# Sequence changes in a nanobody against a DUF4286 domain-containing protein

The target was a DUF4286 domain-containing protein from Marinilabiliaceae; the sequence modelled may be one domain of it.

Target sequence: MPNKYIFNVSFYMDPSYFSKWESWIERELFPLAGHLNPGNSHEVFEVLSGVNQGMKVFSVQFICKDEFQLDRLQKGLIPLFNLFKQQFGEEVTYFESVLKKVQ

The binder was a nanobody, a single antibody domain that contacts its target mainly through three loops, CDR1, CDR2 and CDR3. Residues are numbered sequentially along each chain.

Starting design: QVQLVESGGGLVQAGGSLRLSCAASGFTSPILKERWYRQAPGKEREWVAAIDVSSGSTYYADSVKGRFTISRDNAKNTVYLQMNSLKPEDTAVYYCNVLSSVTAFAIDGYWGQGTQVTVSA

Here is the predicted structure of the unmutated complex.
């Protein structure tokens, strides 16, 4: 069964940080994810439900075919997210979650 | 359900100290970050300090760095703001803010009602 998992990272920010954040995902996050899982696909969504007016939440979803791809992302991205906390500090907050396909 | 209860505000002379507390309850999802903001009369609300819950990293606005300390008691689910060397310019209503995951995808913020801090010359 292809595409069994989604590794999701949600990012909460003031809209003024979108351009800096978008540059970071393109220059840092996506290249590392592609190195960890060659051929990996991702999609970026704006989360419209459950968000305060004036703030934005973006869901970055990596499609994983199996638990090995999922594990490589979860573990391999840790150093990058530690650097993200230093670079974005209090301005952008993130949360990770995992989805498993059942149909 | 979600409740943020602030305490510790009051009247203090310049150079004095106060400790604010914010007790958080009713969160069913992880708390990600806890923050303090303040709003003086006729001014916009401004950020003061933050703590990342998982790492313990702390952040401060330049105007309070070295004088204020944010900390968290994980057992009590309570965040503190120790305010030392208070100045009349620190007079404001202080607000607790909590960022939490609210679904598998969403992050949102919750606000306390505020506690008044007044610093007299």
């Amino acid at each position: 069964m292809p595409n069994k998992y989604i590794f999701n990272v949600s990012f909460y920010m003031d809209p003024s940080y979108f351009s800096k954040w978008e540059s970071w995902i393109e220059r840092e996050l996506f290249p590392l994810a592609g190195h960890l899982n060659p051929g990996n696909s991702h999609e970026v969504f704006e989360v419209l439900s459950g968000v305060n007016q004036g703030m934005k939440v973006f869901s970055v979803q990596f499609i994983c075919k199996d638990e090995f791809q999922l594990d490589r992302l979860q573990k391999g991205l840790i150093p990058l997210f530690n650097l993200f906390k230093q670079q974005f500090g209090e301005e952008v907050t993130y949360f990770e979650s995992v989805l498993k396909k059942v149909q | 359900q979600v409740q943020l209860v602030e305490s510790g505000g009051g009247l203090v002379q310049a150079g004095g100290s106060l400790r604010l507390s914010c007790a958080a309850s009713g969160f069913t999802s992880p708390i990600l970050k806890e923050r303090w903001y303040r709003q003086a009369p006729g001014k916009e609300r401004e950020w003061v300090a933050a703590i990342d819950v998982s790492s313990g990293s702390t952040y401060y606005a330049d105007s309070v760095k070295g004088r204020f300390t944010i900390s968290r008691d994980n057992a009590k689910n309570t965040v503190y703001l120790q305010m030392n060397s208070l100045k009349p310019e620190d007079t404001a209503v202080y607000y607790c803010n909590v960022l939490s995951s609210v679904t598998a995808f969403a992050i949102d913020g919750y606000w306390g009602q505020g506690t008044q801090v007044t610093v007299s010359a």

Structures and effects alike were obtained by computation, from how favorable each modelled interface appeared, and nothing was tested by experiment.

In the starting model, CDR3 lay across the target's strands. Binder L99 packed on target Y12 and T93, F105 on N8 and L99, and I107 on S10, Y12, Y94 and F95. The backbone of binder A104 hydrogen-bonded target N8 and S97, and that of F105 bonded S10. D108 sat against the target loop G50, V51 and N52. CDR1 and CDR2 covered a charged edge, where binder R35 paired with target E90 and D52 with K85. This design served as the first lead, and each candidate below was built on the lead current at the time.

**Candidate 1.** T103N/A106L/G109E changed three CDR3 positions. T103 made only slight contact with target F95, A106 lay near V47, S49, G50 and V57 without packing firmly, and G109 sat close to Y12 and N52. When the three mutations were introduced into the starting design, predicted binding to the target improved, and the candidate became the current lead. In the model, L106 packed on target G50 and V51, and E109 hydrogen-bonded Y12, while N103 still only grazed F95. The larger nonpolar side chain at 106 and the new polar group at 109 probably contributed, though their shares cannot be separated.

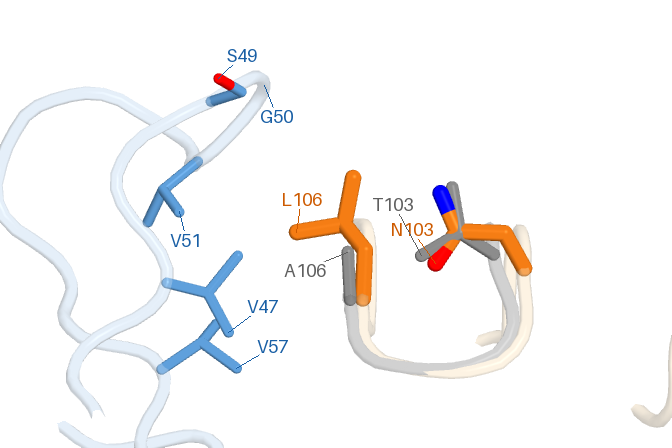
Close-up of A106L and T103N near target residues V47, S49, G50, V51 and V57, with the old side chains gray, the new ones orange and the target's residues blue. Only one of the repeated predictions is pictured each time, with dashes for its possible hydrogen bonds; a bond that most other predictions lack is treated as absent in the text.

**Candidate 2.** S101A/A104P altered two neighboring parts of CDR3. S101 packed on target F95, and the backbone of A104 hydrogen-bonded N8 and S97. Relative to the current lead, S101A/A104P made the predicted interaction with the target neither appreciably stronger nor weaker, and the lead stayed as it was. A101 still packed on F95, and P104 kept both backbone bonds. The preserved local contacts fit the small effect, and suggest that the serine hydroxyl at 101 was not essential.

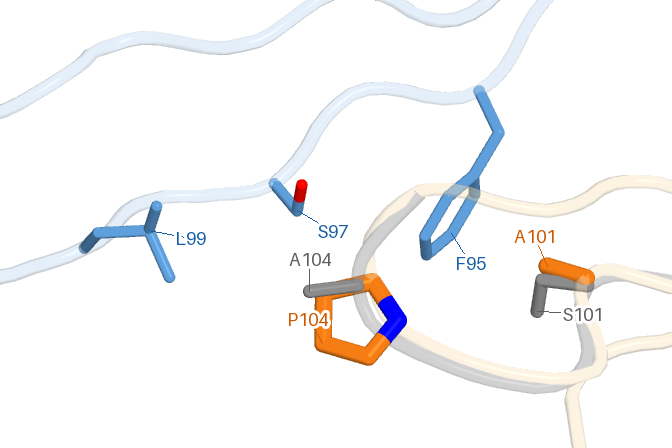
Close-up of A104P and S101A with target residues F95, S97 and L99.

**Candidate 3.** D52E/A104P paired a CDR2 mutation with the CDR3 proline. D52 packed on target K85 and formed a salt bridge with it; A104 made its backbone bonds to N8 and S97. With D52E/A104P, the predicted hold of the binder on the target loosened greatly, and the mutations were not carried forward. Yet E52 retained the K85 salt bridge, and P104 kept its bonds while also packing on L99. Binder S54 and Y59 lost hydrogen bonds at K85, but these modest shifts do not readily explain so large a fall.

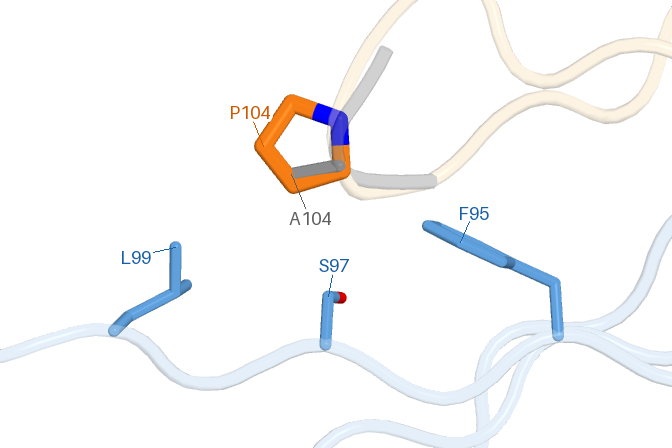
Close-up of A104P with target residues F95, S97 and L99.

**Candidate 4.** L106N/I107G replaced two adjacent nonpolar residues of CDR3. L106 packed on target G50 and V51, and I107 on Y12, Y94 and F95. Computed annotation for L106N/I107G: strongly affinity-reducing, so the lead was retained. The modelled complex was too uncertain for new contacts to be read. A likely reason is the loss of nonpolar surface, since asparagine is polar and glycine has no side chain to pack.

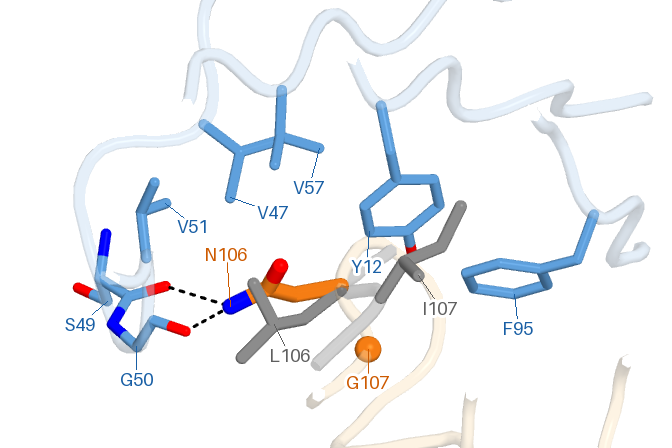
Close-up of L106N and I107G with target residues Y12, V47, S49, G50, V51, V57 and F95.

**Candidate 5.** Y59W/F105N/L106W spanned CDR2 and CDR3. Y59 packed on target G89 and hydrogen-bonded the backbone of K85, F105 packed on N8 and L99, and L106 packed on G50 and V51. When these mutations were introduced into the current lead, predicted binding to the target declined sharply, and none was kept. The binder could not be placed reliably in the model. Exchanging the aromatic F105 for a small polar residue may have weakened the CDR3 contact, although the two tryptophans could also have contributed.

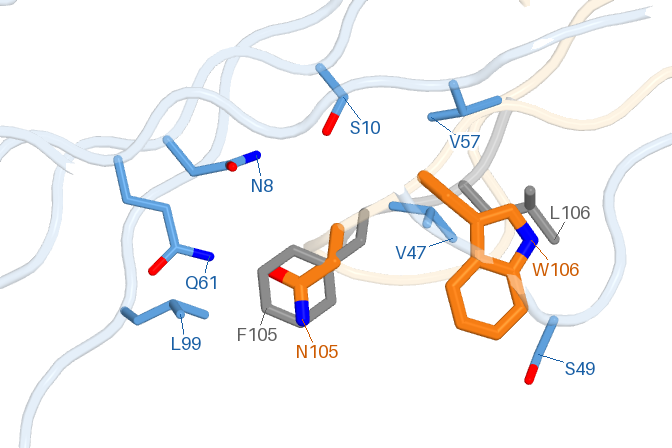
Close-up of F105N and L106W with target residues N8, S10, V47, S49, V57, Q61 and L99.

**Candidate 6.** A104P/L106A/E109G combined the proline with two reversions to starting residues. A104 bonded target N8 and S97 through its backbone, L106 packed on G50 and V51, and E109 hydrogen-bonded Y12. Relative to the current lead, A104P/L106A/E109G made the predicted interaction with the target much weaker, and the lead was unchanged. P104 kept its backbone bonds, but A106 made only marginal contacts, and G109 bonded N52 through its backbone instead of reaching Y12. Binder D52 also lost its contacts with K85. The smaller side chains at 106 and 109 plausibly gave up useful contact.

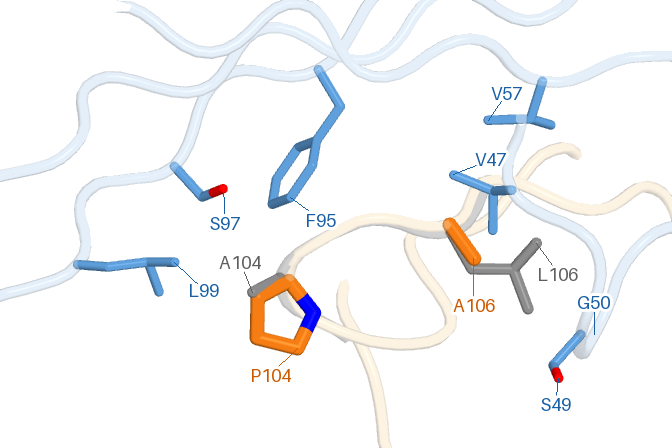
Close-up of A104P and L106A with target residues V47, S49, G50, V57, F95, S97 and L99.

**Candidate 7.** A104P/E109D tested the proline beside a shorter acid. A104 held target N8 and S97 through its backbone, and E109 hydrogen-bonded Y12. With A104P/E109D, the predicted hold of the binder on the target loosened, and the lead stood. P104 preserved its bonds, whereas D109 hydrogen-bonded N52 rather than Y12. Aspartate carries the same charge as glutamate on a shorter side chain, which may explain the change of partner. The pairing leaves the effect of E109D alone unresolved.

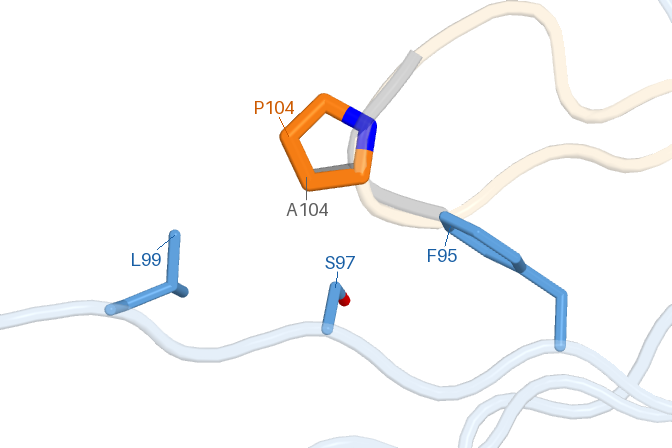
Close-up of A104P with target residues F95, S97 and L99.

**Candidate 8.** L99S/L106I/D108F changed three CDR3 contacts. L99 packed on target Y12 and T93, L106 on G50 and V51, and D108 hydrogen-bonded N52. Computed annotation for L99S/L106I/D108F: strongly affinity-reducing, and the lead was not replaced. No dependable arrangement emerged from which to describe new contacts. Serine offers less nonpolar surface than leucine, and phenylalanine cannot replace the hydrogen bond of D108 through its side chain; either loss could have contributed.

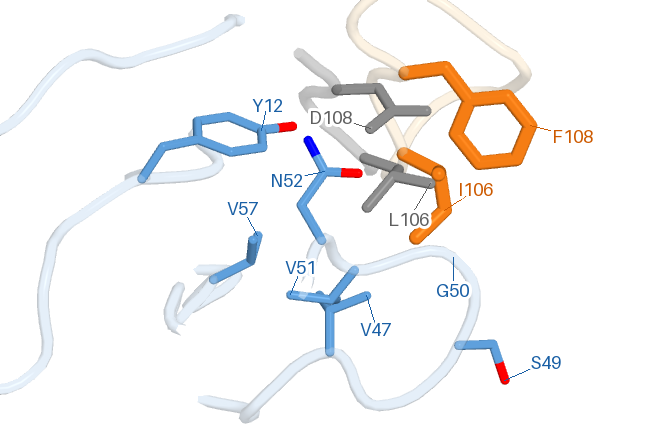
Close-up of L106I and D108F with target residues Y12, V47, S49, G50, V51, N52 and V57.

**Candidate 9.** L99E/F105W altered two nonpolar anchors of CDR3. L99 packed on target Y12 and T93; F105 packed on N8 and L99, and its backbone hydrogen-bonded S10. When L99E/F105W was introduced into the current lead, predicted binding to the target fell steeply, and neither mutation was adopted. The model gave no trustworthy placement. A charged glutamate is poorly suited to replace leucine's nonpolar packing, while the larger tryptophan may not have fitted in place of F105.

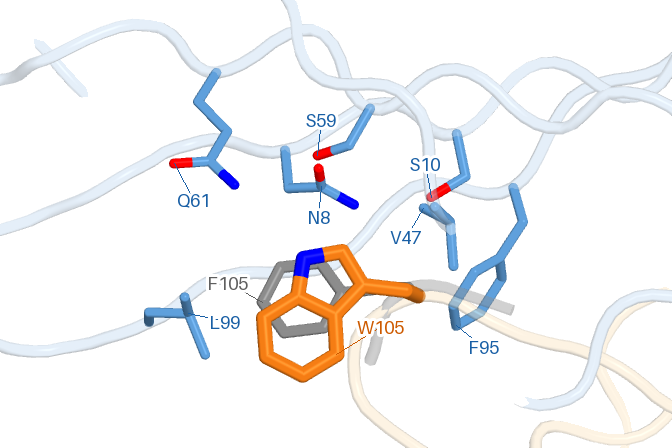
Close-up of F105W with target residues N8, S10, V47, S59, Q61, F95 and L99.

**Candidate 10.** N103S/A104F/E109G again changed CDR3 alone. N103 lightly touched target F95, A104 used its backbone to bond N8 and S97, and E109 hydrogen-bonded Y12. Relative to the current lead, N103S/A104F/E109G made the predicted interaction with the target far weaker, and the lead remained in place. F104 kept the backbone bonds and gained packing on N8, S97 and L99, but binder F105 lost its packing on L99. G109 bonded N52 through its backbone. The bulky F104 may have displaced F105, so its added contact brought no net benefit.

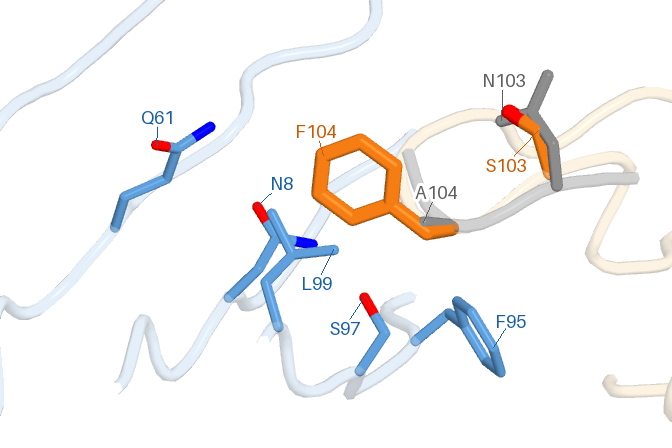
Close-up of A104F and N103S with target residues N8, Q61, F95, S97 and L99.

**Candidate 11.** Y59N/L106F/D108E touched CDR2 and CDR3. Y59 packed on target G89 and hydrogen-bonded the backbone of K85, L106 packed on G50 and V51, and D108 hydrogen-bonded N52. With Y59N/L106F/D108E, the predicted hold of the binder on the target loosened severely, and the mutations were dropped. The new interface could not be resolved with confidence. Asparagine lacks the aromatic ring of Y59, one plausible source of loss among the three changes.

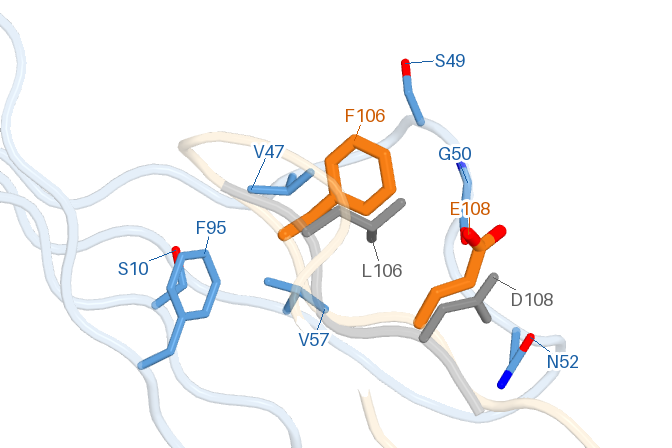
Close-up of L106F and D108E with target residues S10, V47, S49, G50, N52, V57 and F95.

**Candidate 12.** R35S/L106W/D108E joined a CDR1 mutation to two in CDR3. R35 packed on target E90 and formed a salt bridge with it, L106 packed on G50 and V51, and D108 hydrogen-bonded N52. Computed annotation for R35S/L106W/D108E: strongly affinity-reducing, leaving the lead as before. The modelled pose was again too doubtful to interpret. Serine is uncharged and cannot maintain the salt bridge to E90, which probably accounts for part of the decline.

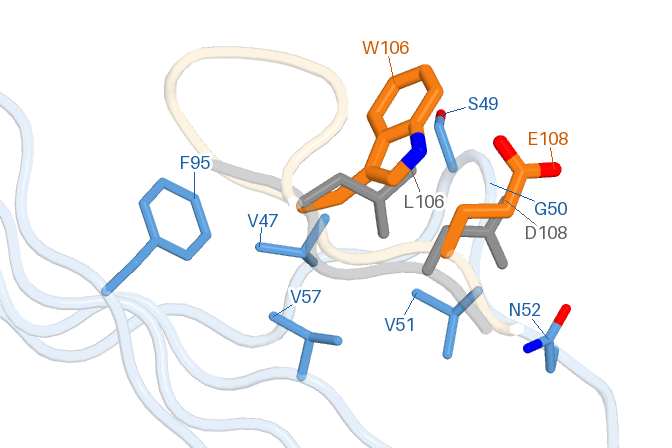
Close-up of L106W and D108E with target residues V47, S49, G50, V51, N52, V57 and F95.

**Candidate 13.** A50N/S55Q/Y59D lay entirely in CDR2. A50 was only just in contact with target E90, S55 only just with K85, and Y59 packed on G89 while hydrogen-bonding the K85 backbone. When A50N/S55Q/Y59D was introduced into the current lead, predicted binding to the target dropped markedly, and the lead was kept. Q55 gained packing on K85, but D59 sat near the like-charged E90, and binder K33 lost its salt bridge with E90. Repulsion between the two acids is a likely contributor.

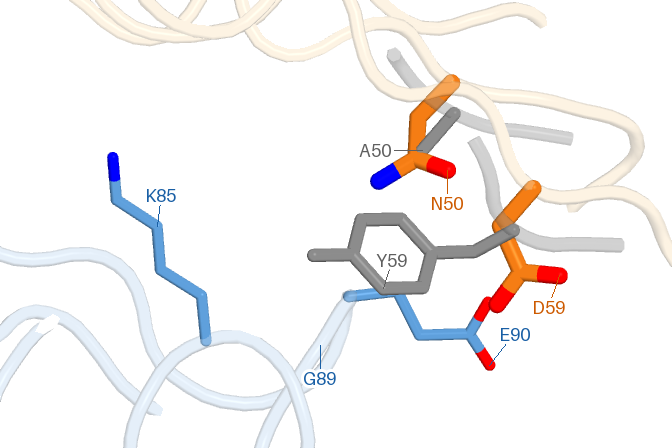
Close-up of Y59D and A50N with target residues K85, G89 and E90.

**Candidate 14.** Y59Q/F105K replaced two aromatic residues. Y59 packed on target G89 and hydrogen-bonded the K85 backbone; F105 packed on N8 and L99 and bonded S10 through its backbone. Relative to the current lead, Y59Q/F105K made the predicted interaction with the target much weaker, and neither mutation was carried forward. New contacts could not be assigned reliably. Both replacements removed an aromatic ring, and the charged lysine was probably a poor substitute for phenylalanine beside L99.

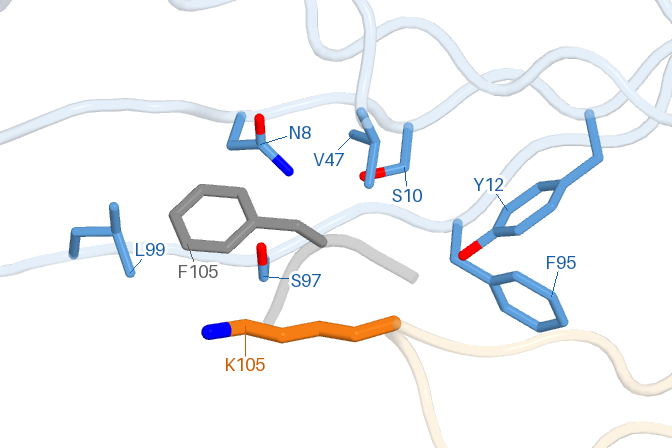
Close-up of F105K with target residues N8, S10, Y12, V47, F95, S97 and L99.

**Candidate 15.** S55D/I107R/E109Q introduced charge changes in CDR2 and CDR3. S55 lay near target K85 with little contact, I107 packed on Y12, Y94 and F95, and E109 hydrogen-bonded Y12. With S55D/I107R/E109Q, the predicted hold of the binder on the target loosened drastically, and the lead did not change. The model did not settle on a credible interface. Placing a charged arginine where isoleucine had packed against aromatic residues is the most apparent liability, though it was not tested alone.

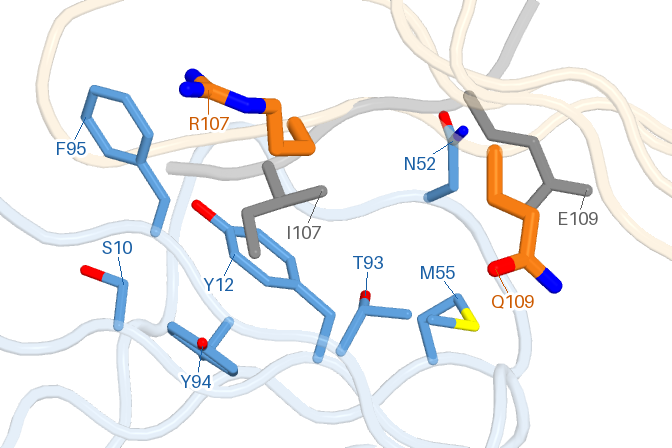
Close-up of I107R and E109Q with target residues S10, Y12, N52, M55, T93, Y94 and F95.

**Candidate 16.** S54M/A104Y/F105L combined one CDR2 mutation with two in CDR3. S54 hydrogen-bonded target K85, A104 bonded N8 and S97 through its backbone, and F105 packed on N8 and L99 with a backbone bond to S10. Computed annotation for S54M/A104Y/F105L: strongly affinity-reducing, and the lead was retained. M54 made no lasting contact. Y104 kept its backbone bonds and packed on L99, while L105 kept the S10 bond but packed on V47 instead of N8 and L99. Leucine lacks the aromatic ring of F105, which may have mattered here.

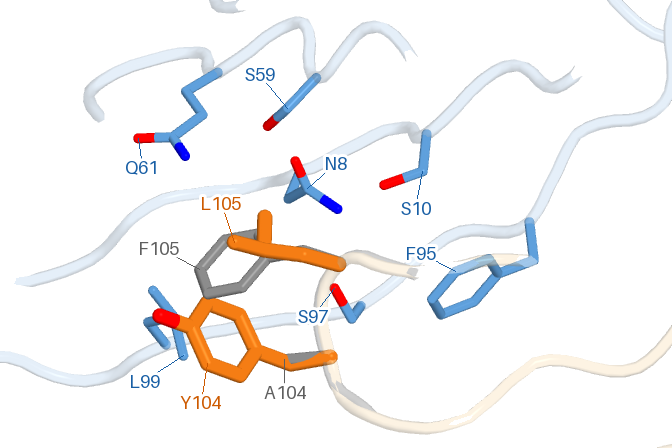
Close-up of F105L and A104Y with target residues N8, S10, S59, Q61, F95, S97 and L99.

**Candidate 17.** D52E/D108Q changed an acid in CDR2 and another in CDR3. D52 packed on target K85 and formed a salt bridge with it, while D108 hydrogen-bonded N52. When D52E/D108Q was introduced into the current lead, predicted binding to the target improved, and the candidate became the new lead. E52 kept the salt bridge, and Q108 hydrogen-bonded the backbone of G50. The backbone of binder E109 also gained a bond to N52, although K33 lost hydrogen bonds to G89 and T93. Glutamine's longer, uncharged side chain may have suited the G50 loop, but the contribution of each mutation remains unseparated.

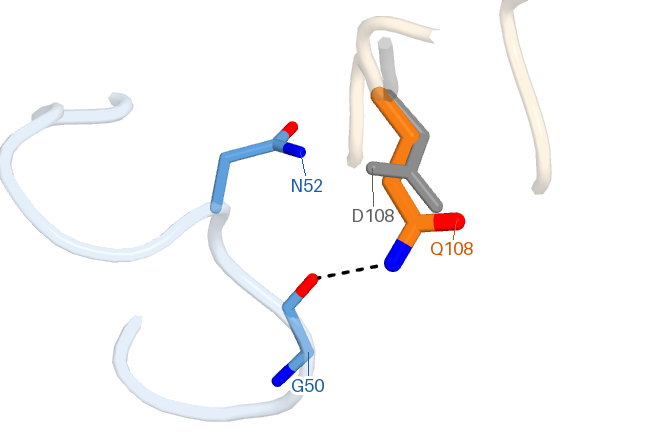
Close-up of D108Q with target residues G50 and N52.

**Candidate 18.** L32I/Y59F/F105R modified all three binding loops of the new lead. L32 packed on target F95, Y59 now made only slight contact with K85 and E90, and F105 packed on N8 and L99 while its backbone bonded S10. Relative to the current lead, L32I/Y59F/F105R made the predicted interaction with the target far weaker, so the lead stood. I32 still packed on F95, and F59 remained near E90, but R105 packed on V47 and lost the former F105 contacts. Replacing an aromatic residue with a charged one at 105 is the likeliest cause.

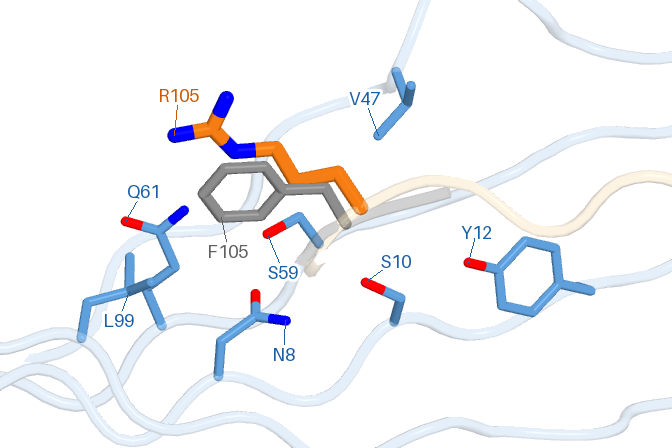
Close-up of F105R with target residues N8, S10, Y12, V47, S59, Q61 and L99.

The best design overall was therefore candidate 17, which carries D52E, T103N, A106L, D108Q and G109E. Its predicted binding was far better than that of the starting design, and its modelled interface was confident.

Final design: QVQLVESGGGLVQAGGSLRLSCAASGFTSPILKERWYRQAPGKEREWVAAIEVSSGSTYYADSVKGRFTISRDNAKNTVYLQMNSLKPEDTAVYYCNVLSSVNAFLIQEYWGQGTQVTVSA

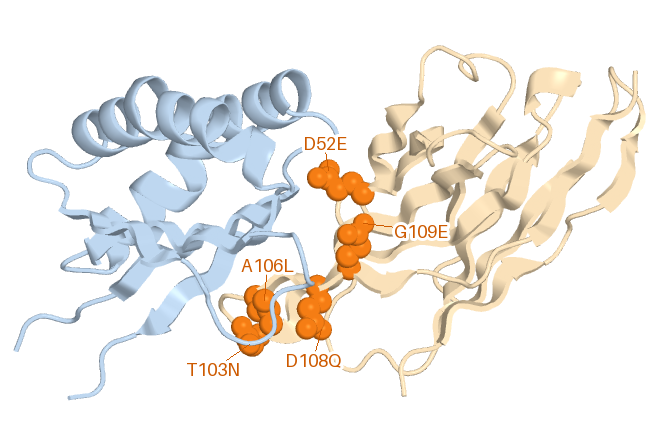
The whole final complex, with the target pale blue, the binder pale orange and the side chains that differ from the start shown as orange spheres.

**What this target wants from a binder**

The predictions favor a nonpolar CDR3 surface against the target's strands. Binder L99 covers target Y12 and T93, F105 covers N8 and L99, and I107 covers Y12, Y94 and F95. Polar or charged replacements at these positions always accompanied large losses. At 105, leucine and tryptophan fared no better, which favors phenylalanine itself, although every test there included other mutations. At 106, leucine packs on G50 and V51 and was part of an improvement; alanine, asparagine, isoleucine, phenylalanine and tryptophan all appeared in much weaker combinations.

The edge of the site calls for matched charge: a basic residue at 35, helped by K33, facing target E90, and an acid at 52 facing K85. Glutamate at 52 appeared in both a poor candidate and the best one, so its benefit depends on context or on its companions. An acid at 59 is best avoided near E90. Tyrosine remains the safest choice there, since every replacement came with a large loss, but none was isolated.

Near the G50 to N52 loop, the predictions favor glutamine at 108 and glutamate at 109, where the latter also reaches Y12. Aspartate, glycine and glutamine at 109 all occurred in weaker candidates. Position 104 contributes through its backbone. Proline was tolerated there alongside S101A, whereas bulky aromatic residues gained contact without predicted benefit. Position 101 appears to accept either serine or alanine against F95. Overall, the predictions favor preserving the nonpolar CDR3 core and charge pairing at the edge, with polar side chains reserved for the loop.